The binder covers a mixed surface on a nucleotidyltransferase from Salinibacter. Hydrophobic side chains from the target's strands and helices lie alongside basic residues on the helices, aspartates in the strands and a loop, and exposed backbone that is open to hydrogen bonding. All structures and outcomes described here are model predictions, and none comes from an experiment.

Target sequence: MSSASTKTARPPQEDRLAERIVERLEGRGVRKIILFGSRVWGEPYPDSDLDVLVILDEDGRSENSAEKGALYRQVSKPLRDLQREMPLDLIVHTEGMHRRFRERDSMFARKVLEEGEVIYENGD

Starting design, a 75-residue minibinder: SEGDQEEFFEMMEWIFIRSEDDAKKRQRLLRLFLRGFVAQGEPELKKKQKKALKKIMSVKSIEEQKKIFKDFRNQ

Backbone model:
Amino acid sequence: MSSASTKTARPPQEDRLAERIVERLEGRGVRKIILFGSRVWGEPYPDSDLDVLVILDEDGRSENSAEKGALYRQVSKPLRDLQREMPLDLIVHTEGMHRRFRERDSMFARKVLEEGEVIYENGD
Amino acid sequence: SEGDQEEFFEMMEWIFIRSEDDAKKRQRLLRLFLRGFVAQGEPELKKKQKKALKKIMSVKSIEEQKKIFKDFRNQ
């Protein structure tokens, strides 16, 4: 079943980048990918990165800095070549981290969840 | 709010993770964070976060930056 309704209008180079991000991460235990930040909400600077939140289909690990670093490297490794074309700023959540993100209910969390652009979502 | 402060801490940790080996990237990310994210907080929290972030940006080493951050977090 194709996900024909997931396309969103953007500058062509960013559309191609979003598609490539999904291609590199789908099937690798990823639940959801959200684009956010200045390139999505407007007013990007010439050297601004694309902000990407990747939510893994993985329940808890310890959430200390070492484990967050390991999660970051797990997701950034398949994206390494894309970073040469446009630097990406990745945040990686396990399901537990994402649940806590929602529970914090910060203004940032509300803006990401309400105004971020979902470019991939694994069903169920 | 308490959620906004917790989010500030989480975002700072992600900045350090993303820029561990690249001081130029780290300063750029901190500058963008100061400009964009901190502006969204409550006035008094924003003032404290802005002051801490500027102090973090004023030193050279990631170890000194992490120490200042840790001290701010533990207040």

In the starting design, helix 1 supplies most of the interface. Its acidic residues D4, E6, E7, E10 and E13 meet the target around R104, S106 and K68, while its M11, W14, I17 and R18 lie over a patch that includes target Y72, I91 and F108. Binder helix 2 adds R28, L32 and F37. Each candidate is made from the baseline, meaning the best design up to that point, and is compared with it.

## Candidate 1: E6Q and E7V

Together, E6Q and E7V in helix 1 give a poorer predicted binder. Q6 rests against target R104 as E6 does. V7 still touches target F108, but gives up the glutamate's salt bridge to R104, hydrogen bond to S106 and packing against F101 and S106. Binder E10 also switches its salt bridge from target K68 to R104. The losses at position 7 are the likelier cause, although the substitutions are not tested separately.

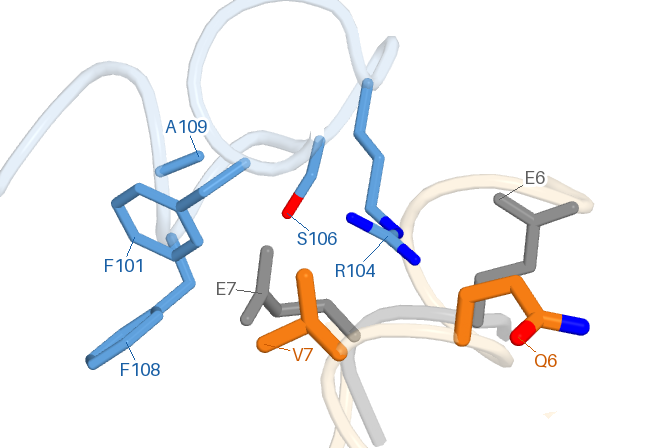
E6Q and E7V beside target F101, R104, S106, F108 and A109, with old side chains gray, new ones orange and target residues blue. In every panel, a dashed line is a polar contact in that particular model; the description keeps to bonds found in a majority of the models.

## Candidate 2: D4Q

With D4Q, the modelled interaction gets much weaker. Near the start of helix 1, D4 sits against target S106 and hydrogen bonds to the backbone of target M107. The variant cannot be placed reliably on the target, so its contacts are unknown. Glutamine is longer and uncharged, and may be unable to reproduce that close backbone contact.

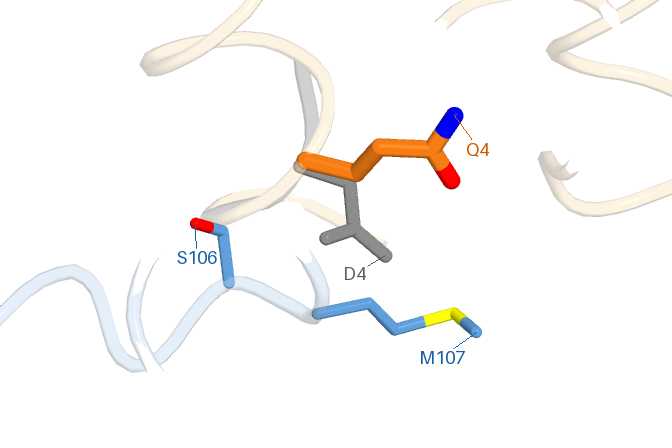
D4Q overlaid on the baseline pose, with target S106 and M107.

## Candidate 3: D4I

D4I makes the design far less likely to bind, by the model, and no dependable bound arrangement emerges. An isoleucine side chain has no polar atoms with which to replace the aspartate's hydrogen bond to target M107. Losing that bond plausibly unseats this end of helix 1.

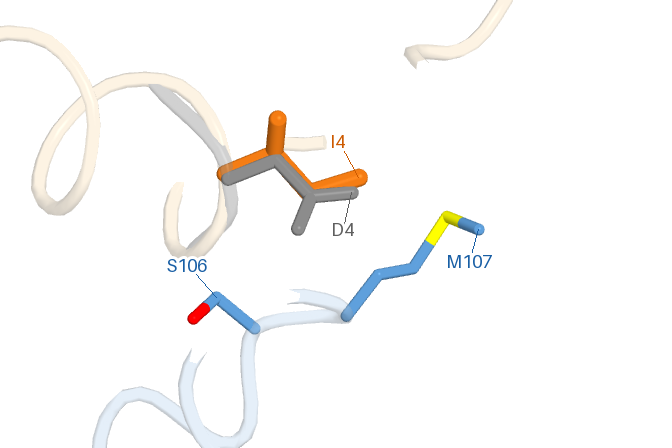
D4I superimposed on the baseline pose, next to target S106 and M107.

## Candidate 4: R35V

The helix 2 substitution R35V yields a much poorer predicted binder, with an uncertain position on the target. R35 only grazes target Y45 in the baseline, so its contacts do not explain so large an effect. Valine's lower helix propensity or the loss of a positive charge could contribute.

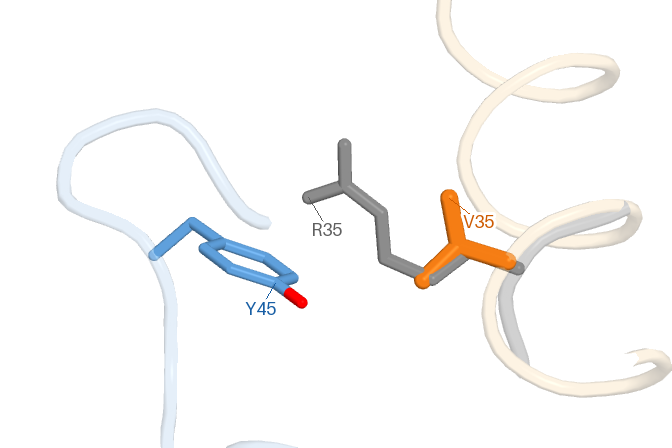
R35V laid onto the baseline pose, with target Y45.

## Candidate 5: I17V

I17V greatly weakens the modelled interaction. In helix 1, I17 packs against target K68 and Y72, whereas the valine variant has no reliable placement. Valine keeps the branching and hydrophobic character but is a carbon shorter, which suggests that the reach of this side chain matters.

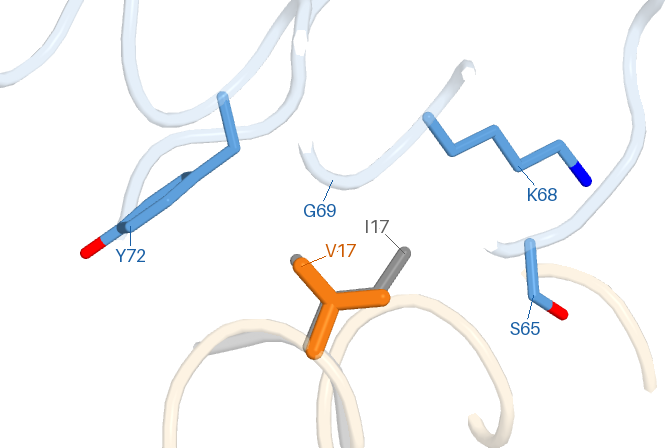
I17V overlaid on the baseline pose, among target S65, K68, G69 and Y72.

## Candidate 6: E6D

By the model, the E6D candidate is much less likely to bind. Binder E6 lies against target R104, and after the substitution the complex is too uncertain to read. Because the charge is preserved, the cost may come from aspartate's shorter reach or its poorer fit within a helix.

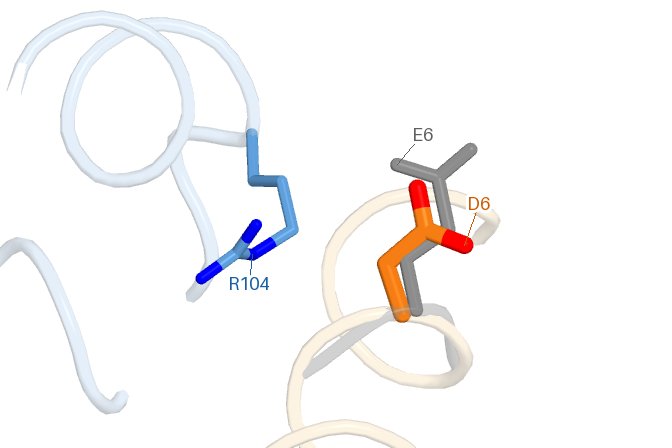
E6D placed on the baseline pose, beside target R104.

## Candidate 7: R28F

R28F produces a far poorer predicted binder. From helix 2, R28 forms a salt bridge with D49 in a target loop. The model gives the variant no trustworthy pose, but phenylalanine cannot make this charge pair, and a bulky nonpolar ring is probably ill suited to such an acidic spot.

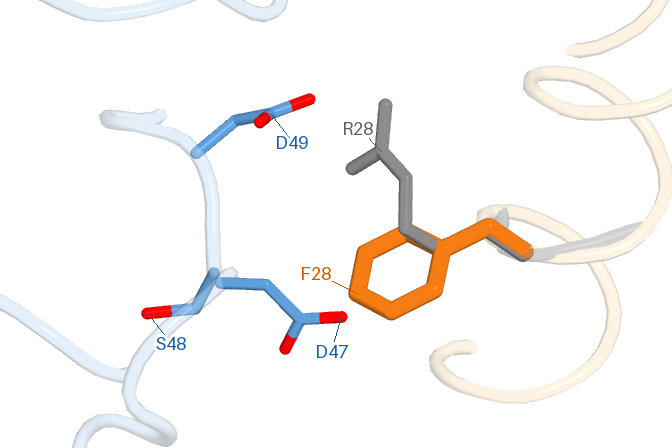
R28F overlaid on the baseline pose, with target D47, S48 and D49.

## Candidate 8: G3Y

The modelled interaction becomes far weaker with G3Y. G3, at the start of helix 1, just brushes target R104 and S106, and the tyrosine variant finds no settled position. One reading is that the helix passes close to the target here and a large ring disturbs that approach.

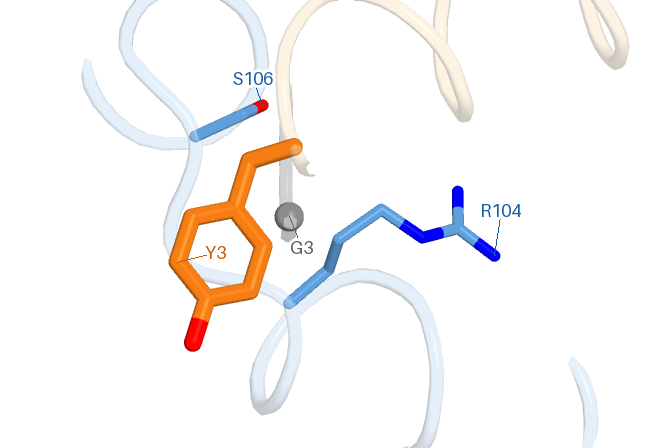
G3Y with target R104 and S106.

## Candidate 9: I17K

I17K leaves the design much less likely to bind, according to the model, and without a reliable pose. It replaces the compact hydrophobic group that meets target K68 and Y72 with a flexible, positively charged one. Both poorer packing and repulsion from target K68 are plausible causes. The starting design remains the baseline.

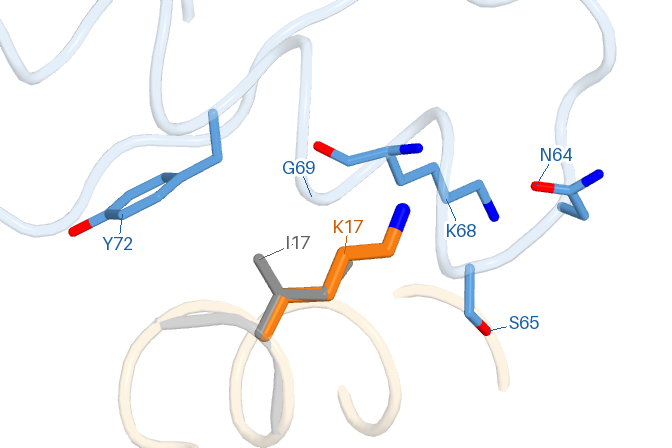
I17K laid onto the baseline pose, with target N64, S65, K68, G69 and Y72.

## Candidate 10: R18I

R18I, in helix 1, gives a better predicted binder. I18 packs against target Y72, D89 and L90, just as R18 does, so the contact partners alone do not explain the gain. The arginine forms no salt bridge there, and a smaller nonpolar side chain may provide the packing without the cost of confining a long, charged one. R18I is carried forward.

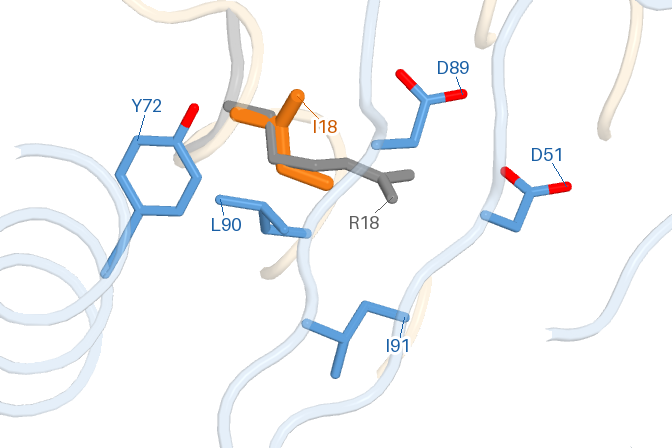
R18I among target D51, Y72, D89, L90 and I91.

## Candidate 11: M11L

Adding M11L strengthens the modelled interaction. In the middle of helix 1, M11 contacts target I91 and F108, while L11 retains only F108. No new contact accounts for the improvement. Leucine is less flexible than methionine and favors helices, so it may settle against the aromatic ring at lower cost. The baseline now carries M11L and R18I.

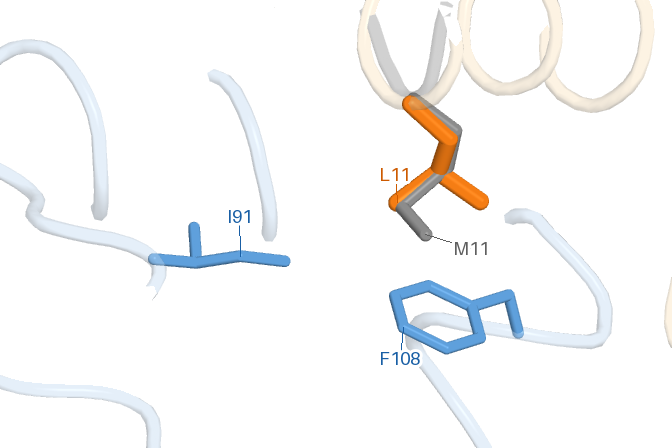
M11L beside target I91 and F108.

## Candidate 12: I18V and L32K

With I18V and L32K together, the design is more likely to bind, by the model. V18 stays on target Y72 but no longer reaches D89 or L90. On helix 2, position 32 exchanges leucine's packing against target Y45 for lysine's salt bridges to target D51 and D89.

The surroundings adjust as well. Binder W14 gains a hydrogen bond to the backbone of target L90, and binder R28 adds a salt bridge to target D89. Binder K25 moves its hydrogen bond from the backbone of target L88 to Y72, while binder I17 loses contact with target G69 and Y72. Better charge pairing with the aspartates is a reasonable explanation, but neither substitution can be credited alone. Both enter the baseline.

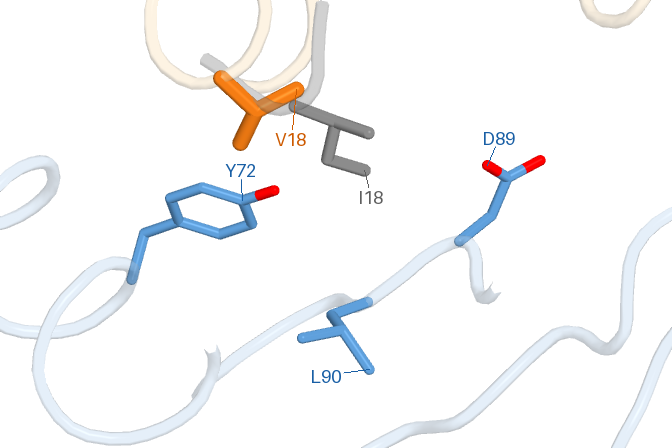
I18V with target Y72, D89 and L90.

## Candidate 13: R28A

R28A is a poorer predicted binder than this baseline. The arginine's salt bridges to target D49 and D89 disappear, and alanine makes no lasting contact in their place. Since both a large and a small nonpolar replacement fare worse, the position appears to need a long, positively charged side chain.

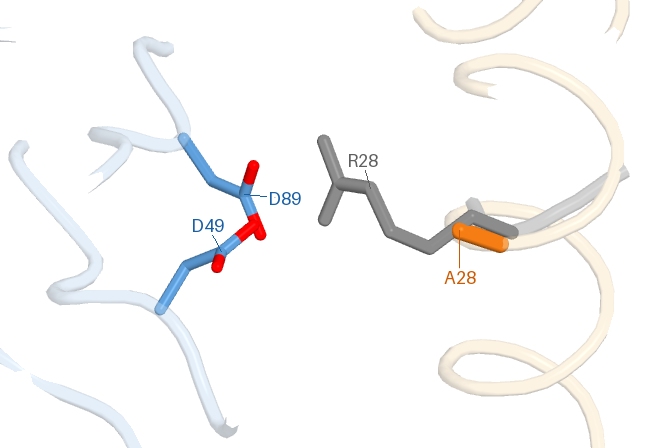
R28A facing target D49 and D89.

## Candidate 14: W14M and K25E

Combining W14M with K25E weakens the modelled interaction. W14 spans target K68, Y72, I91 and V92 and hydrogen bonds to the L90 backbone, whereas M14 reaches only K68. On helix 2, K25E removes the hydrogen bond to target Y72 and brings a negative charge near target D89. Either the lost packing or the repulsion could be responsible, and this candidate does not separate them.

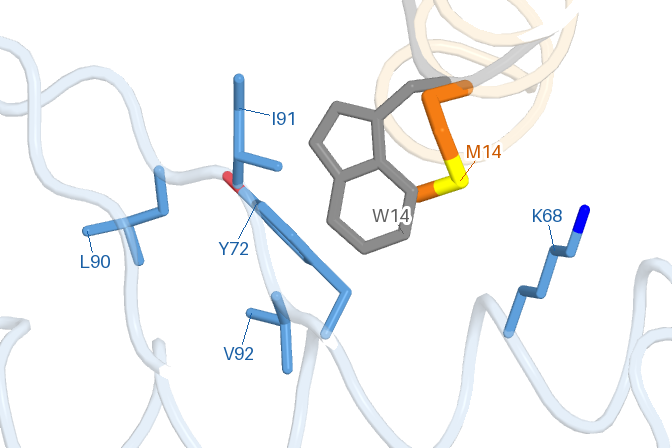
W14M among target K68, Y72, L90, I91 and V92.

## Candidate 15: G3D

The model rates G3D as less likely to bind. D3 makes firmer contact with target R104 than glycine does, but forms no salt bridge, and the added contact does not explain the decline. Taken with G3Y, the result suggests that this end of helix 1 fits best with no side chain at position 3.

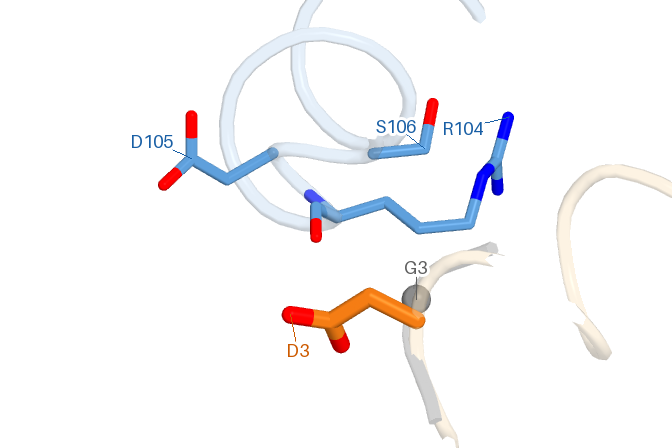
G3D next to target R104, D105 and S106.

## Candidate 16: D4L

D4L results in a much poorer predicted binder. Leucine only skims target S106 and loses the hydrogen bond to the M107 backbone. A helical turn away, binder E7 loses its packing against target F101 and S106 and its salt bridge to target R104, which pairs with binder E10 instead. D4 thus seems to hold neighboring residues in position as well as making its own contacts.

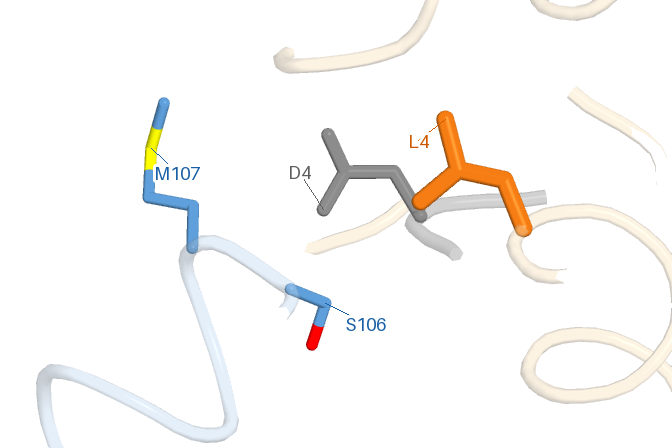
D4L beside target S106 and M107.

## Candidate 17: W14E

With W14E, the modelled interaction gets weaker. Glutamate makes only glancing contact with target Y72, L90, I91 and V92, in place of tryptophan's broad packing and backbone hydrogen bond. This substitution isolates position 14, and suggests that the largely nonpolar patch is better matched by a wide aromatic ring than by a carboxylate.

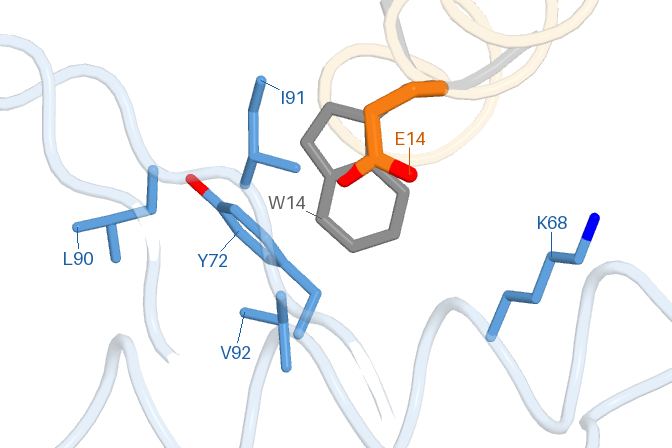
W14E with target K68, Y72, L90, I91 and V92.

## Candidate 18: D4S

D4S is far less likely to bind, by the model. Serine keeps no stable contact with target S106, M107 or any other target residue. Binder E7 loses its packing against target F101 and its salt bridge to R104, while binder E6 and E10 form salt bridges with that arginine, evidently without compensating. Being small and polar seems insufficient at position 4, where aspartate's particular shape and charge probably matter.

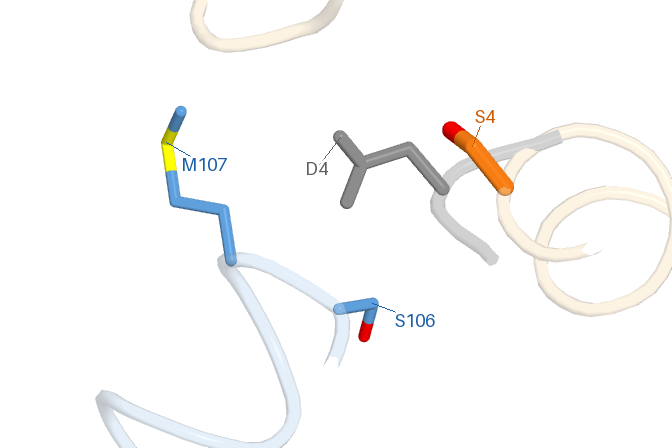
D4S near target S106 and M107.

## Candidate 19: I17T

I17T makes a poorer predicted binder. In the current baseline, I17 lies against target S65 and K68, and threonine keeps only the K68 contact. Along with the valine and lysine variants, this points to a need for a nonpolar side chain with isoleucine's reach. The baseline is unchanged.

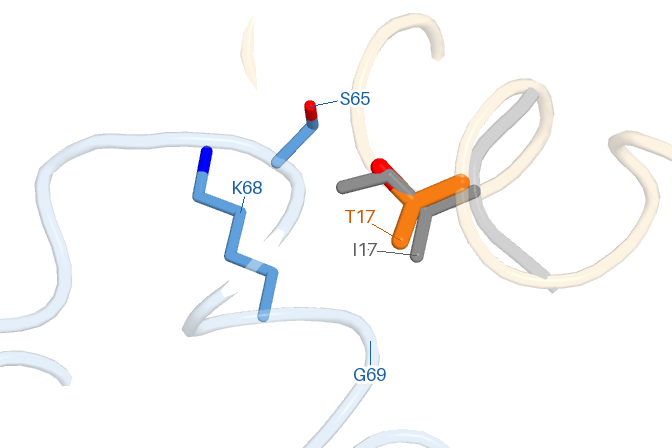
I17T beside target S65, K68 and G69.

## The final design and what the target wants

The best design is candidate 12, a far better predicted binder than the start, with a confidently modelled interface. It differs from the starting design by M11L, R18V and L32K.

Final sequence: SEGDQEEFFELMEWIFIVSEDDAKKRQRLLRKFLRGFVAQGEPELKKKQKKALKKIMSVKSIEEQKKIFKDFRNQ

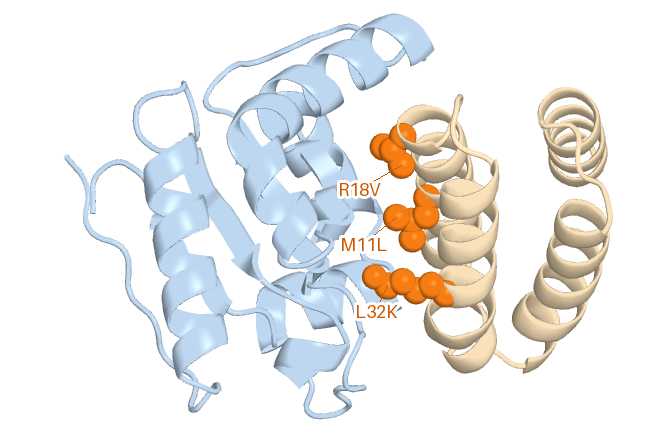
The whole final complex, with the target pale blue, the binder pale orange and the side chains that differ from the start as orange spheres.

At the start of helix 1, the predictions favor a precise set of acidic side chains. Binder D4 hydrogen bonds to the backbone of target M107, and glutamine, isoleucine, leucine and serine all fall far short. Binder E7 engages target F101, R104, S106 and F108, although it is only tested together with position 6. Glycine is preferred at position 3 and glutamate over aspartate at position 6. Binder E10 and E13 pair with target K68 but are never varied.

Further along that helix, the predictions favor well-fitted hydrophobic residues: leucine at 11 against target F108, tryptophan at 14 across target K68, Y72, I91 and V92, and isoleucine at 17 against target S65 and K68. Position 18 suits a branched nonpolar residue, either isoleucine or, in combination with binder K32, valine.

On helix 2, they favor positive charge toward target D49, D51 and D89, supplied by binder R28 and K32. Binder K25 adds a hydrogen bond to target Y72, and binder F37, which is untested, rests on target F108. The changes to avoid, by these predictions, are replacing binder D4 or W14, adding a side chain at position 3, shortening position 6, shortening or charging position 17, and exchanging binder R28 or R35 for a nonpolar residue.